Student: How does a helical binder grip a surface where hydrophobic side chains lie among charged ones? That is the problem posed by this bacterial Dabb family protein.

Its sequence is: MAYKLRLVQRFHAASRAEFLELEHQFAKLERDIAAFPKGRRYLPYSGREAMNTLIWECEFDSLEAAQQAVAFLEEDARHEELARLQLPYFQDSYTEIYKLLEESE

The starting minibinder, 71 residues long, is: ETPEQRAFLNLLESLQLSVLALSFALFEEYKRTGSPKVKEAEDRVFEIYKALQKIDMAFRIYVRELAERNQ

The two are predicted to dock like this:
Amino acid sequence: MAYKLRLVQRFHAASRAEFLELEHQFAKLERDIAAFPKGRRYLPYSGREAMNTLIWECEFDSLEAAQQAVAFLEEDARHEELARLQLPYFQDSYTEIYKLLEESE
Amino acid sequence: ETPEQRAFLNLLESLQLSVLALSFALFEEYKRTGSPKVKEAEDRVFEIYKALQKIDMAFRIYVRELAERNQ
Repeated sequence: MAYKLRLVQRFHAASRAEFLELEHQFAKLERDIAAFPKGRRYLPYSGREAMNTLIWECEFDSLEAAQQAVAFLEEDARHEELARLQLPYFQDSYTEIYKLLEESE
Repeated sequence: ETPEQRAFLNLLESLQLSVLALSFALFEEYKRTGSPKVKEAEDRVFEIYKALQKIDMAFRIYVRELAERNQ
């Protein structure tokens, strides 16, 4: 996989339970519908990110595939409904794209 | 990236943080009042946030593609 899409989400600490419950619903949607990108969710264990951070990562063969996945998520009604419910719990949210460093280049 | 591109990205980030703060404030107000007009405002804030995220991602990819073209 040549590209990694990384979503970093900082949520209000007082809303941890509500935020994570919605994340369980996102994960169920991803498992149940083949068209959804299948990422992994991480909580900080040790590092510079605050403990009220959730990280979602998914890898793709190309930049185009990553962009298509983002576009699909932004337009899917089921995903949109959950995103709308989750928005008030965010302190910050940003997306990062990393390119795999290849030794032969 | 140029200083102008960096300034634009900084502005985009600031707008996104402000919109998230507004979303939280409206959420708290809706919990307090139950007002349908406040709920309507929350929905509009959601659409604004989505638009800002789209602009941010598109611009960052554009800047990267431009840099690669010049290599």

Tutor: It has to cover the nonpolar patches without leaving nearby charges buried and unpaired, and it brings two helices to the task. All structures and binding outcomes here are computed, not measured.

Student: Take D43A/E47Q in helix 2. Both acids form salt bridges with target R84, though E47 also lies near the like charge of target E80.

Tutor: This mutant ranks far lower than the start, with no reliable binding arrangement. Losing both salt bridges probably outweighs any relief from repulsion.

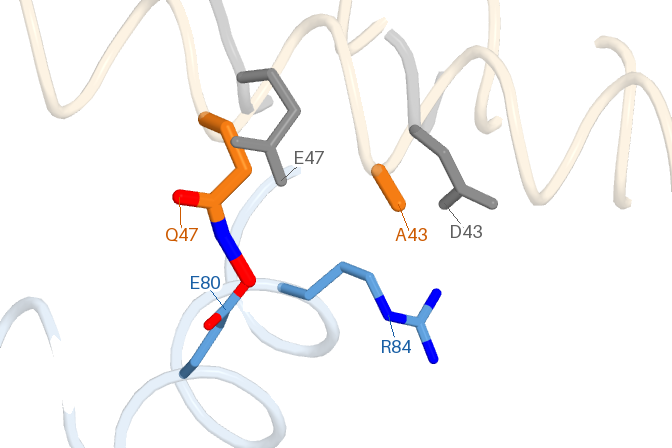
D43A/E47Q beside target E80 and R84, with old side chains gray, new ones orange and target residues blue. Only one of the repeated predictions is pictured each time, with dashes for its possible hydrogen bonds; the discussion ignores those that don't recur across predictions.

Student: What about L17H/I61F? L17 in helix 1 rests against target D92, and I61 in helix 2 against target L63, Q67 and I97.

Tutor: Predicted affinity is about the same, so the start remains the current lead. H17 only grazes target Q91 and D92, while F61 keeps the old partners and adds target A66 and V70. A loss and a gain may cancel.

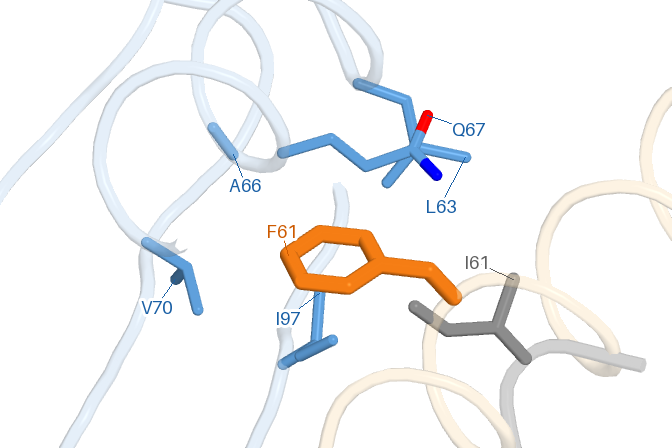
I61F among target L63, A66, Q67, V70 and I97.

Student: K54 in helix 2 lies against target E74. What does K54E do?

Tutor: It is predicted to bind far worse, and its placement is uncertain. Setting one carboxylate beside another likely causes repulsion.

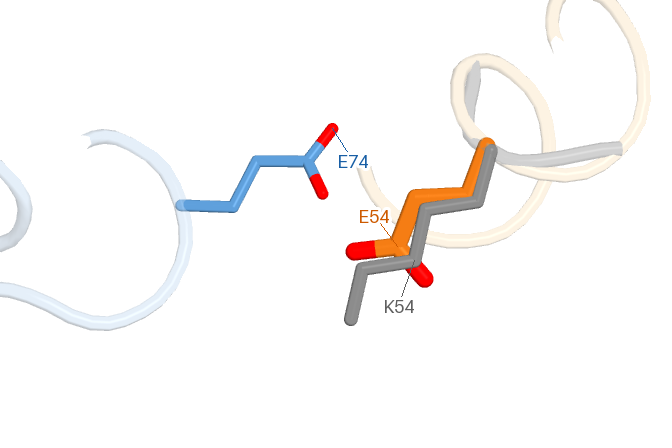
K54E overlaid on the earlier design's pose, near target E74.

Student: And I61M, at the contact with target L63, Q67 and I97?

Tutor: It underperforms badly in silico, yielding no dependable complex. Flexible methionine may fill this patch less firmly than branched isoleucine or a rigid ring.

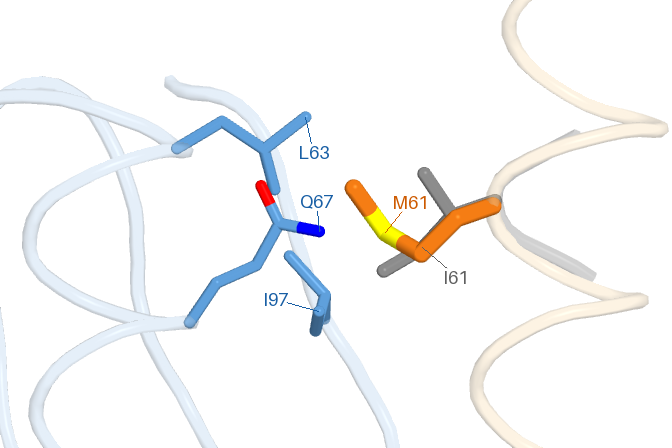
I61M overlaid on the earlier design's pose, with target L63, Q67 and I97.

Student: L17I/D43E alters the leucine against target D92 and the acid paired with target R84. How does it fare?

Tutor: Predicted affinity is far lower, with no clear docking. Both mutations preserve chemical class, so shape or reach may matter, though their effects cannot be separated.

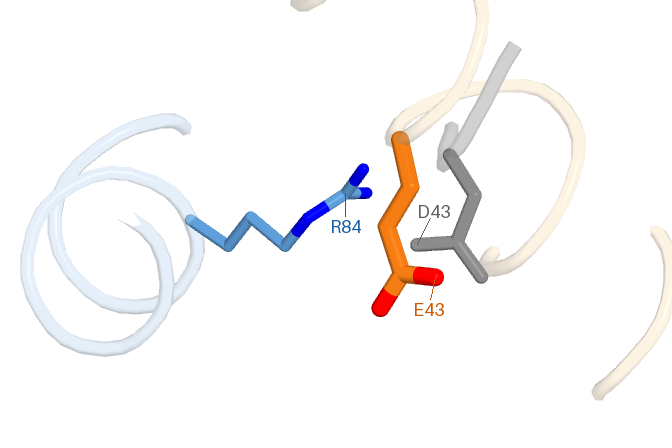
D43E beside target R84.

Student: F27 in helix 1 covers target P88 and Y89, and Y49 in helix 2 meets target L87. What follows from F27W/Y49F?

Tutor: The pair ranks far lower and cannot be placed reliably. The larger indole might crowd its site, but this mutant alone cannot assign the blame.

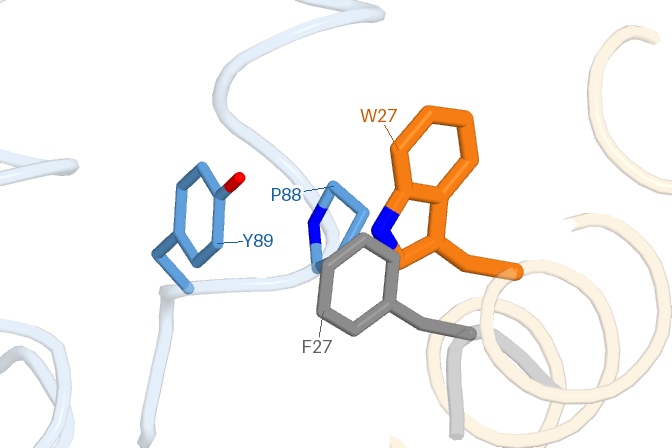
F27W with target P88 and Y89.

Student: E42 in helix 2 has no persistent target contact. Does E42M matter?

Tutor: It outperforms the start by a wide margin in silico and becomes the current lead. M42 just brushes target P88, which hardly explains so much. Removing a charge beside a nonpolar patch may contribute.

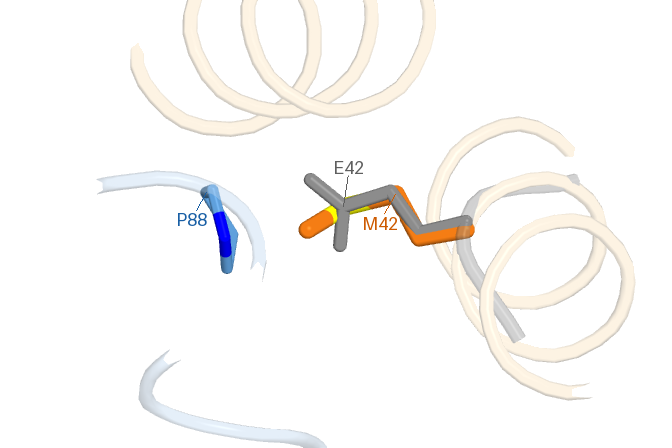
E42M near target P88.

Student: With M42 carried forward, consider S23F/F46G. S23 in helix 1 touches target L87, and F46 in helix 2 spans target E80, A83, R84 and L87.

Tutor: This is predicted to bind far worse, without a trustworthy pose. Glycine removes a broad packing surface and may loosen the helix, while F23 may be too bulky.

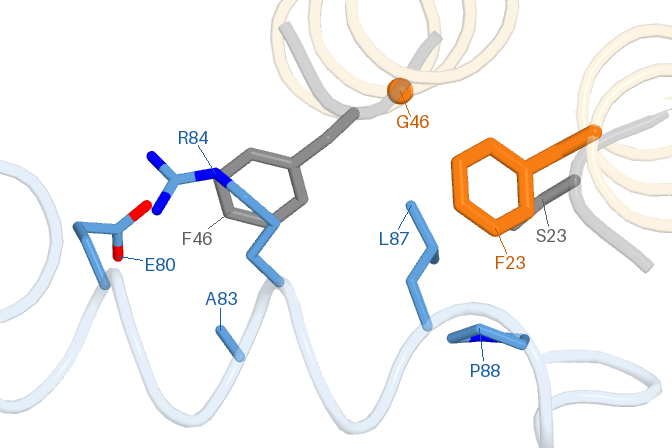
S23F/F46G with target E80, A83, R84, L87 and P88.

Student: What of S23D/I61L? In the current lead, S23 meets target L87, and I61 meets target L63 and Q67.

Tutor: It ranks lower. D23 lies against target L87 and P88, and L61 retains only target Q67. Either a charge on a nonpolar surface or the thinner packing could be responsible.

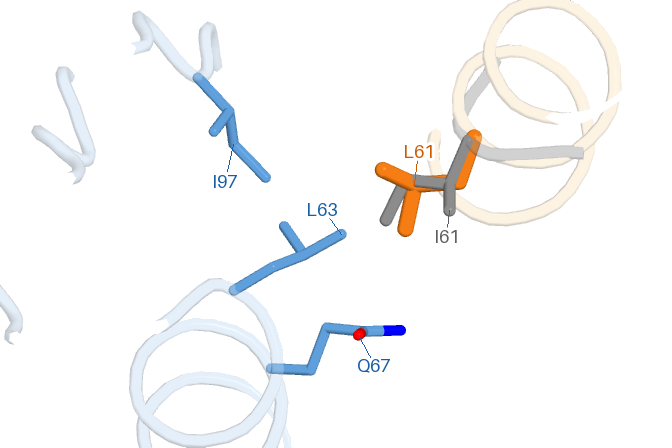
I61L with target L63, Q67 and I97.

Student: Suppose that same isoleucine, against target L63 and Q67, changes alone in I61Q?

Tutor: Predicted affinity is lower. Q61 makes only glancing contact with target Q67, suggesting that a polar amide suits this largely hydrophobic patch poorly.

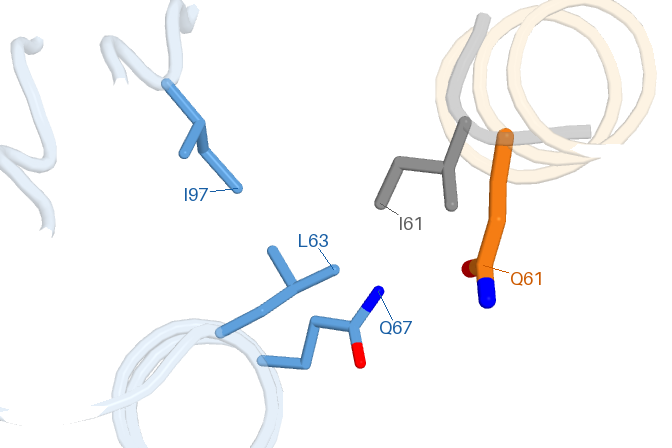
I61Q with target L63, Q67 and I97.

Student: F46R/M57I replaces the ring over target E80, A83, R84 and L87, and the helix 2 methionine on target V70. What happens?

Tutor: The mutant underperforms in silico. R46 forms a salt bridge with target E80 and keeps the other partners, while I57 shifts to target T95. Binder K50 gains contact with target E74, but binder E47 loses its bridge to target R84. The new pairing may not repay the disturbance.

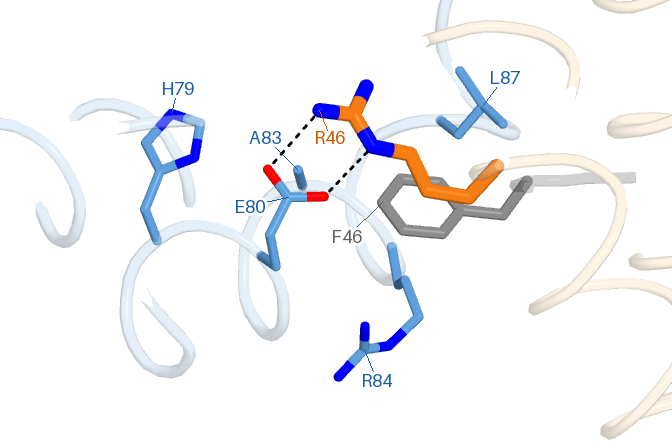
F46R among target H79, E80, A83, R84 and L87.

Student: How about S23Y alone, at the serine touching target L87?

Tutor: It ranks far lower. Y23 contacts target L87 and P88 and hydrogen-bonds to the backbone of target R84. However, binder F24 trades target H12 for P88, and binder F27 loses target Y89. The large ring seems to displace its neighbors despite making contacts of its own.

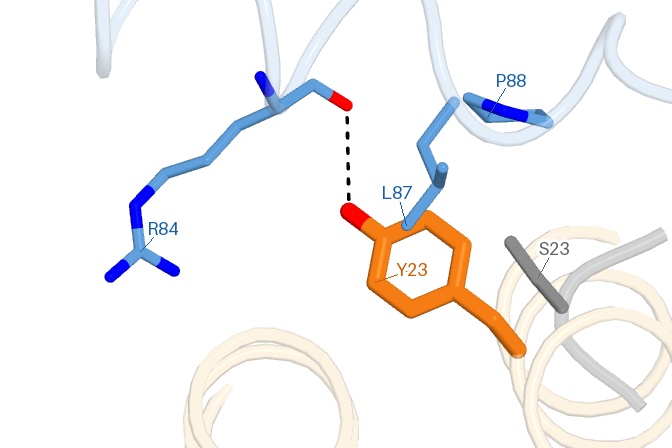
S23Y with target R84, L87 and P88.

Student: K50 in helix 2 forms a salt bridge with target E80. How does K50F compare?

Tutor: Its predicted affinity is much lower. F50 settles against target E74, which apparently cannot replace the lost charge pair in this acidic region.

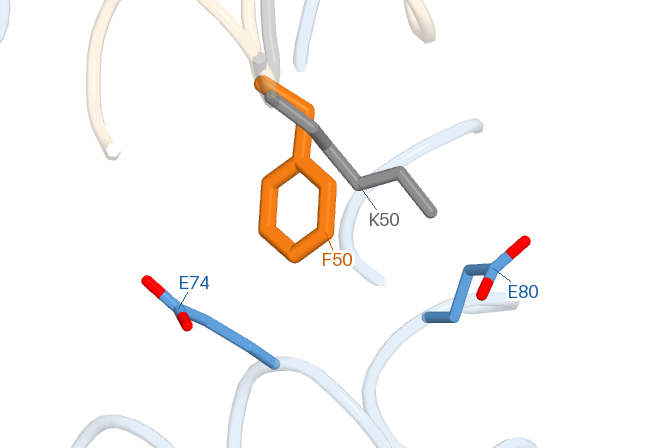
K50F with target E74 and E80.

Student: And F24S/Y49Q? F24 in helix 1 leans on target H12, and Y49 on target L87.

Tutor: It ranks about level with the current lead, which is retained. S24 hydrogen-bonds to target H12 and the backbone of target P88, and Q49 still meets target L87. Binder K50 also bonds to the backbone of target E74, and binder K54 pairs with target E75. These polar contacts may offset the lost rings.

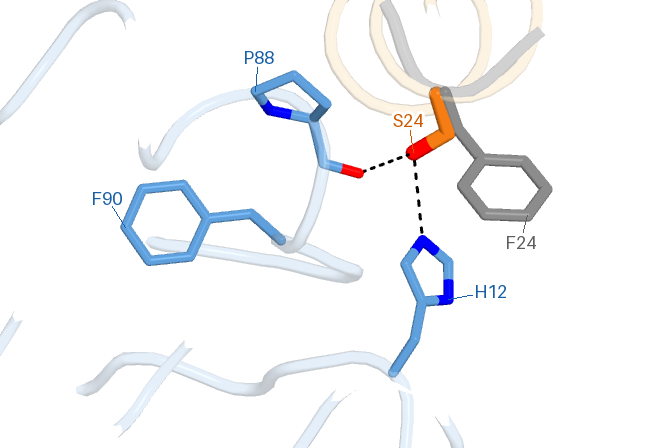
F24S with target H12, P88 and F90.

Student: L20 in helix 1 nestles against target L87, F90 and D92, with S23 also on target L87. What does L20W/S23F give?

Tutor: It is predicted to bind far worse, and no well-defined complex emerges. Crowding is plausible, as with the other aromatics at binder position 23, so tryptophan's own effect is unknown.

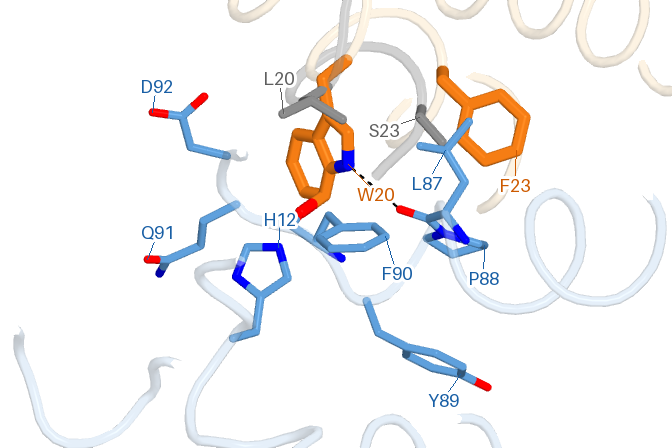
L20W/S23F with target H12 and the stretch from L87 to D92.

Student: What if the ring on target H12 is replaced through F24V?

Tutor: That underperforms severely in silico. V24 only skims target H12 and P88. Binder Y49 gains a hydrogen bond to the backbone of target S93, but binder E13 approaches the like-charged target D92. Valine probably offers neither phenylalanine's reach nor serine's hydrogen bonding.

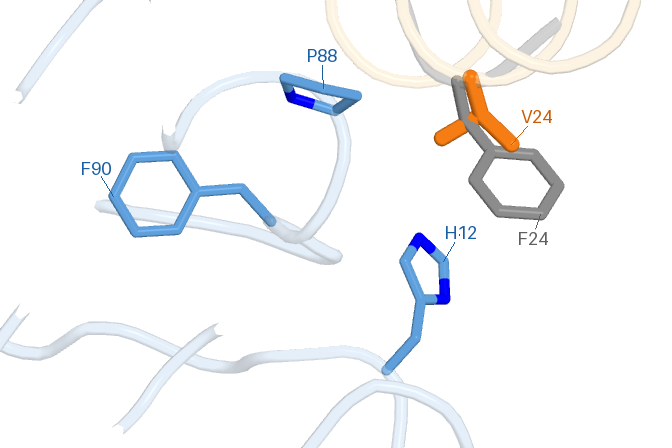
F24V with target H12, P88 and F90.

Student: F8I/Y49F changes a helix 1 residue with no lasting target contact and the tyrosine on target L87. Where does it stand?

Tutor: It ranks higher and becomes the current lead. I8 still has no regular partner, and F49 stays on target L87. Binder Q53 gains a hydrogen bond to the backbone of target S93, and binder M57 reaches target Q67. Dropping the hydroxyl may let helix 2 settle better, but neither mutation can take sole credit. The result also casts suspicion on F27W in the earlier pairing with Y49F.

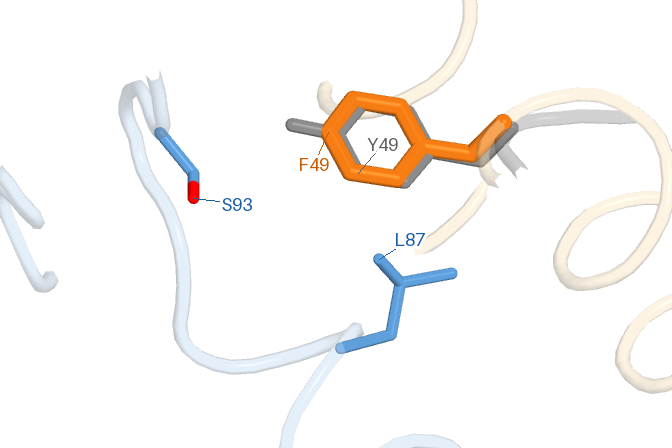
Y49F with target L87 and S93.

Student: On that background, what about F24S/A25G? F24 touches target H12, while its neighbor A25 has no stable target contact.

Tutor: Predicted affinity is lower. S24 again hydrogen-bonds to target H12 and the backbone of target P88, but the newly gained contacts of binder Q53 and M57 disappear. Glycine may weaken helix 1, although serine's effect could also depend on the background.

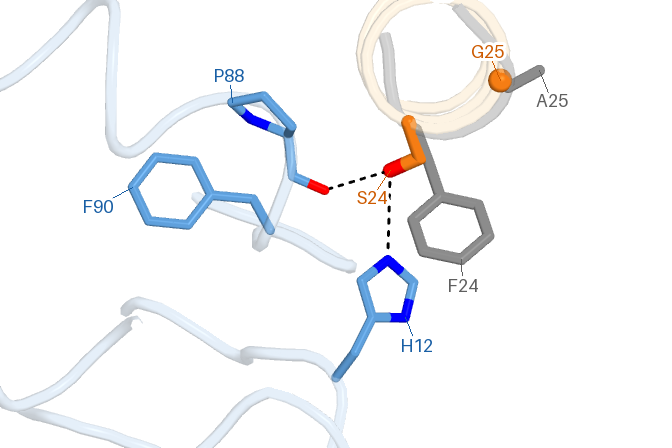
F24S/A25G with target H12, P88 and F90.

Student: Which design is best overall?

Tutor: The one carrying F8I/E42M/Y49F, which ranks far higher than the start and has a confidently predicted interface.

Its sequence is: ETPEQRAILNLLESLQLSVLALSFALFEEYKRTGSPKVKEAMDRVFEIFKALQKIDMAFRIYVRELAERNQ

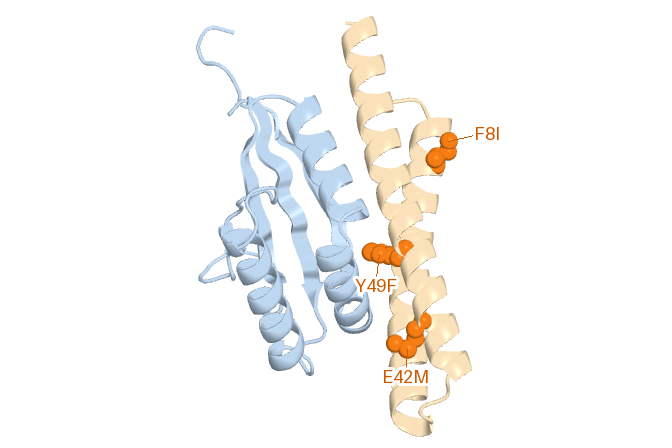
The whole complex, with the target pale blue, the binder pale orange and the side chains of F8I/E42M/Y49F as orange spheres.

Student: So what does this target want from a binder?

Tutor: The predictions favor a largely nonpolar cover around target L87, made of binder L20, F46, F49 and a small, uncharged S23, with binder F27 over target P88 and Y89. Methionine is strongly preferred to glutamate at binder position 42. Binder M57 and I61 cover a second patch around target L63, Q67, V70 and I97.

They also favor complementary charges: acids at binder positions 43 and 47 for target R84, and lysines at 50 and 54 toward target E80 and E74. Facing target H12, binder position 24 suits phenylalanine, with hydrogen-bonding serine tolerated in one combination.

On the binder, the predictions argue against aromatic bulk at 23, valine at 24, methionine or glutamine at 61, and removing or reversing those complementary charges. Mutants with new helical glycines also rank lower. Judge any added contact by what it displaces across the rest of the interface.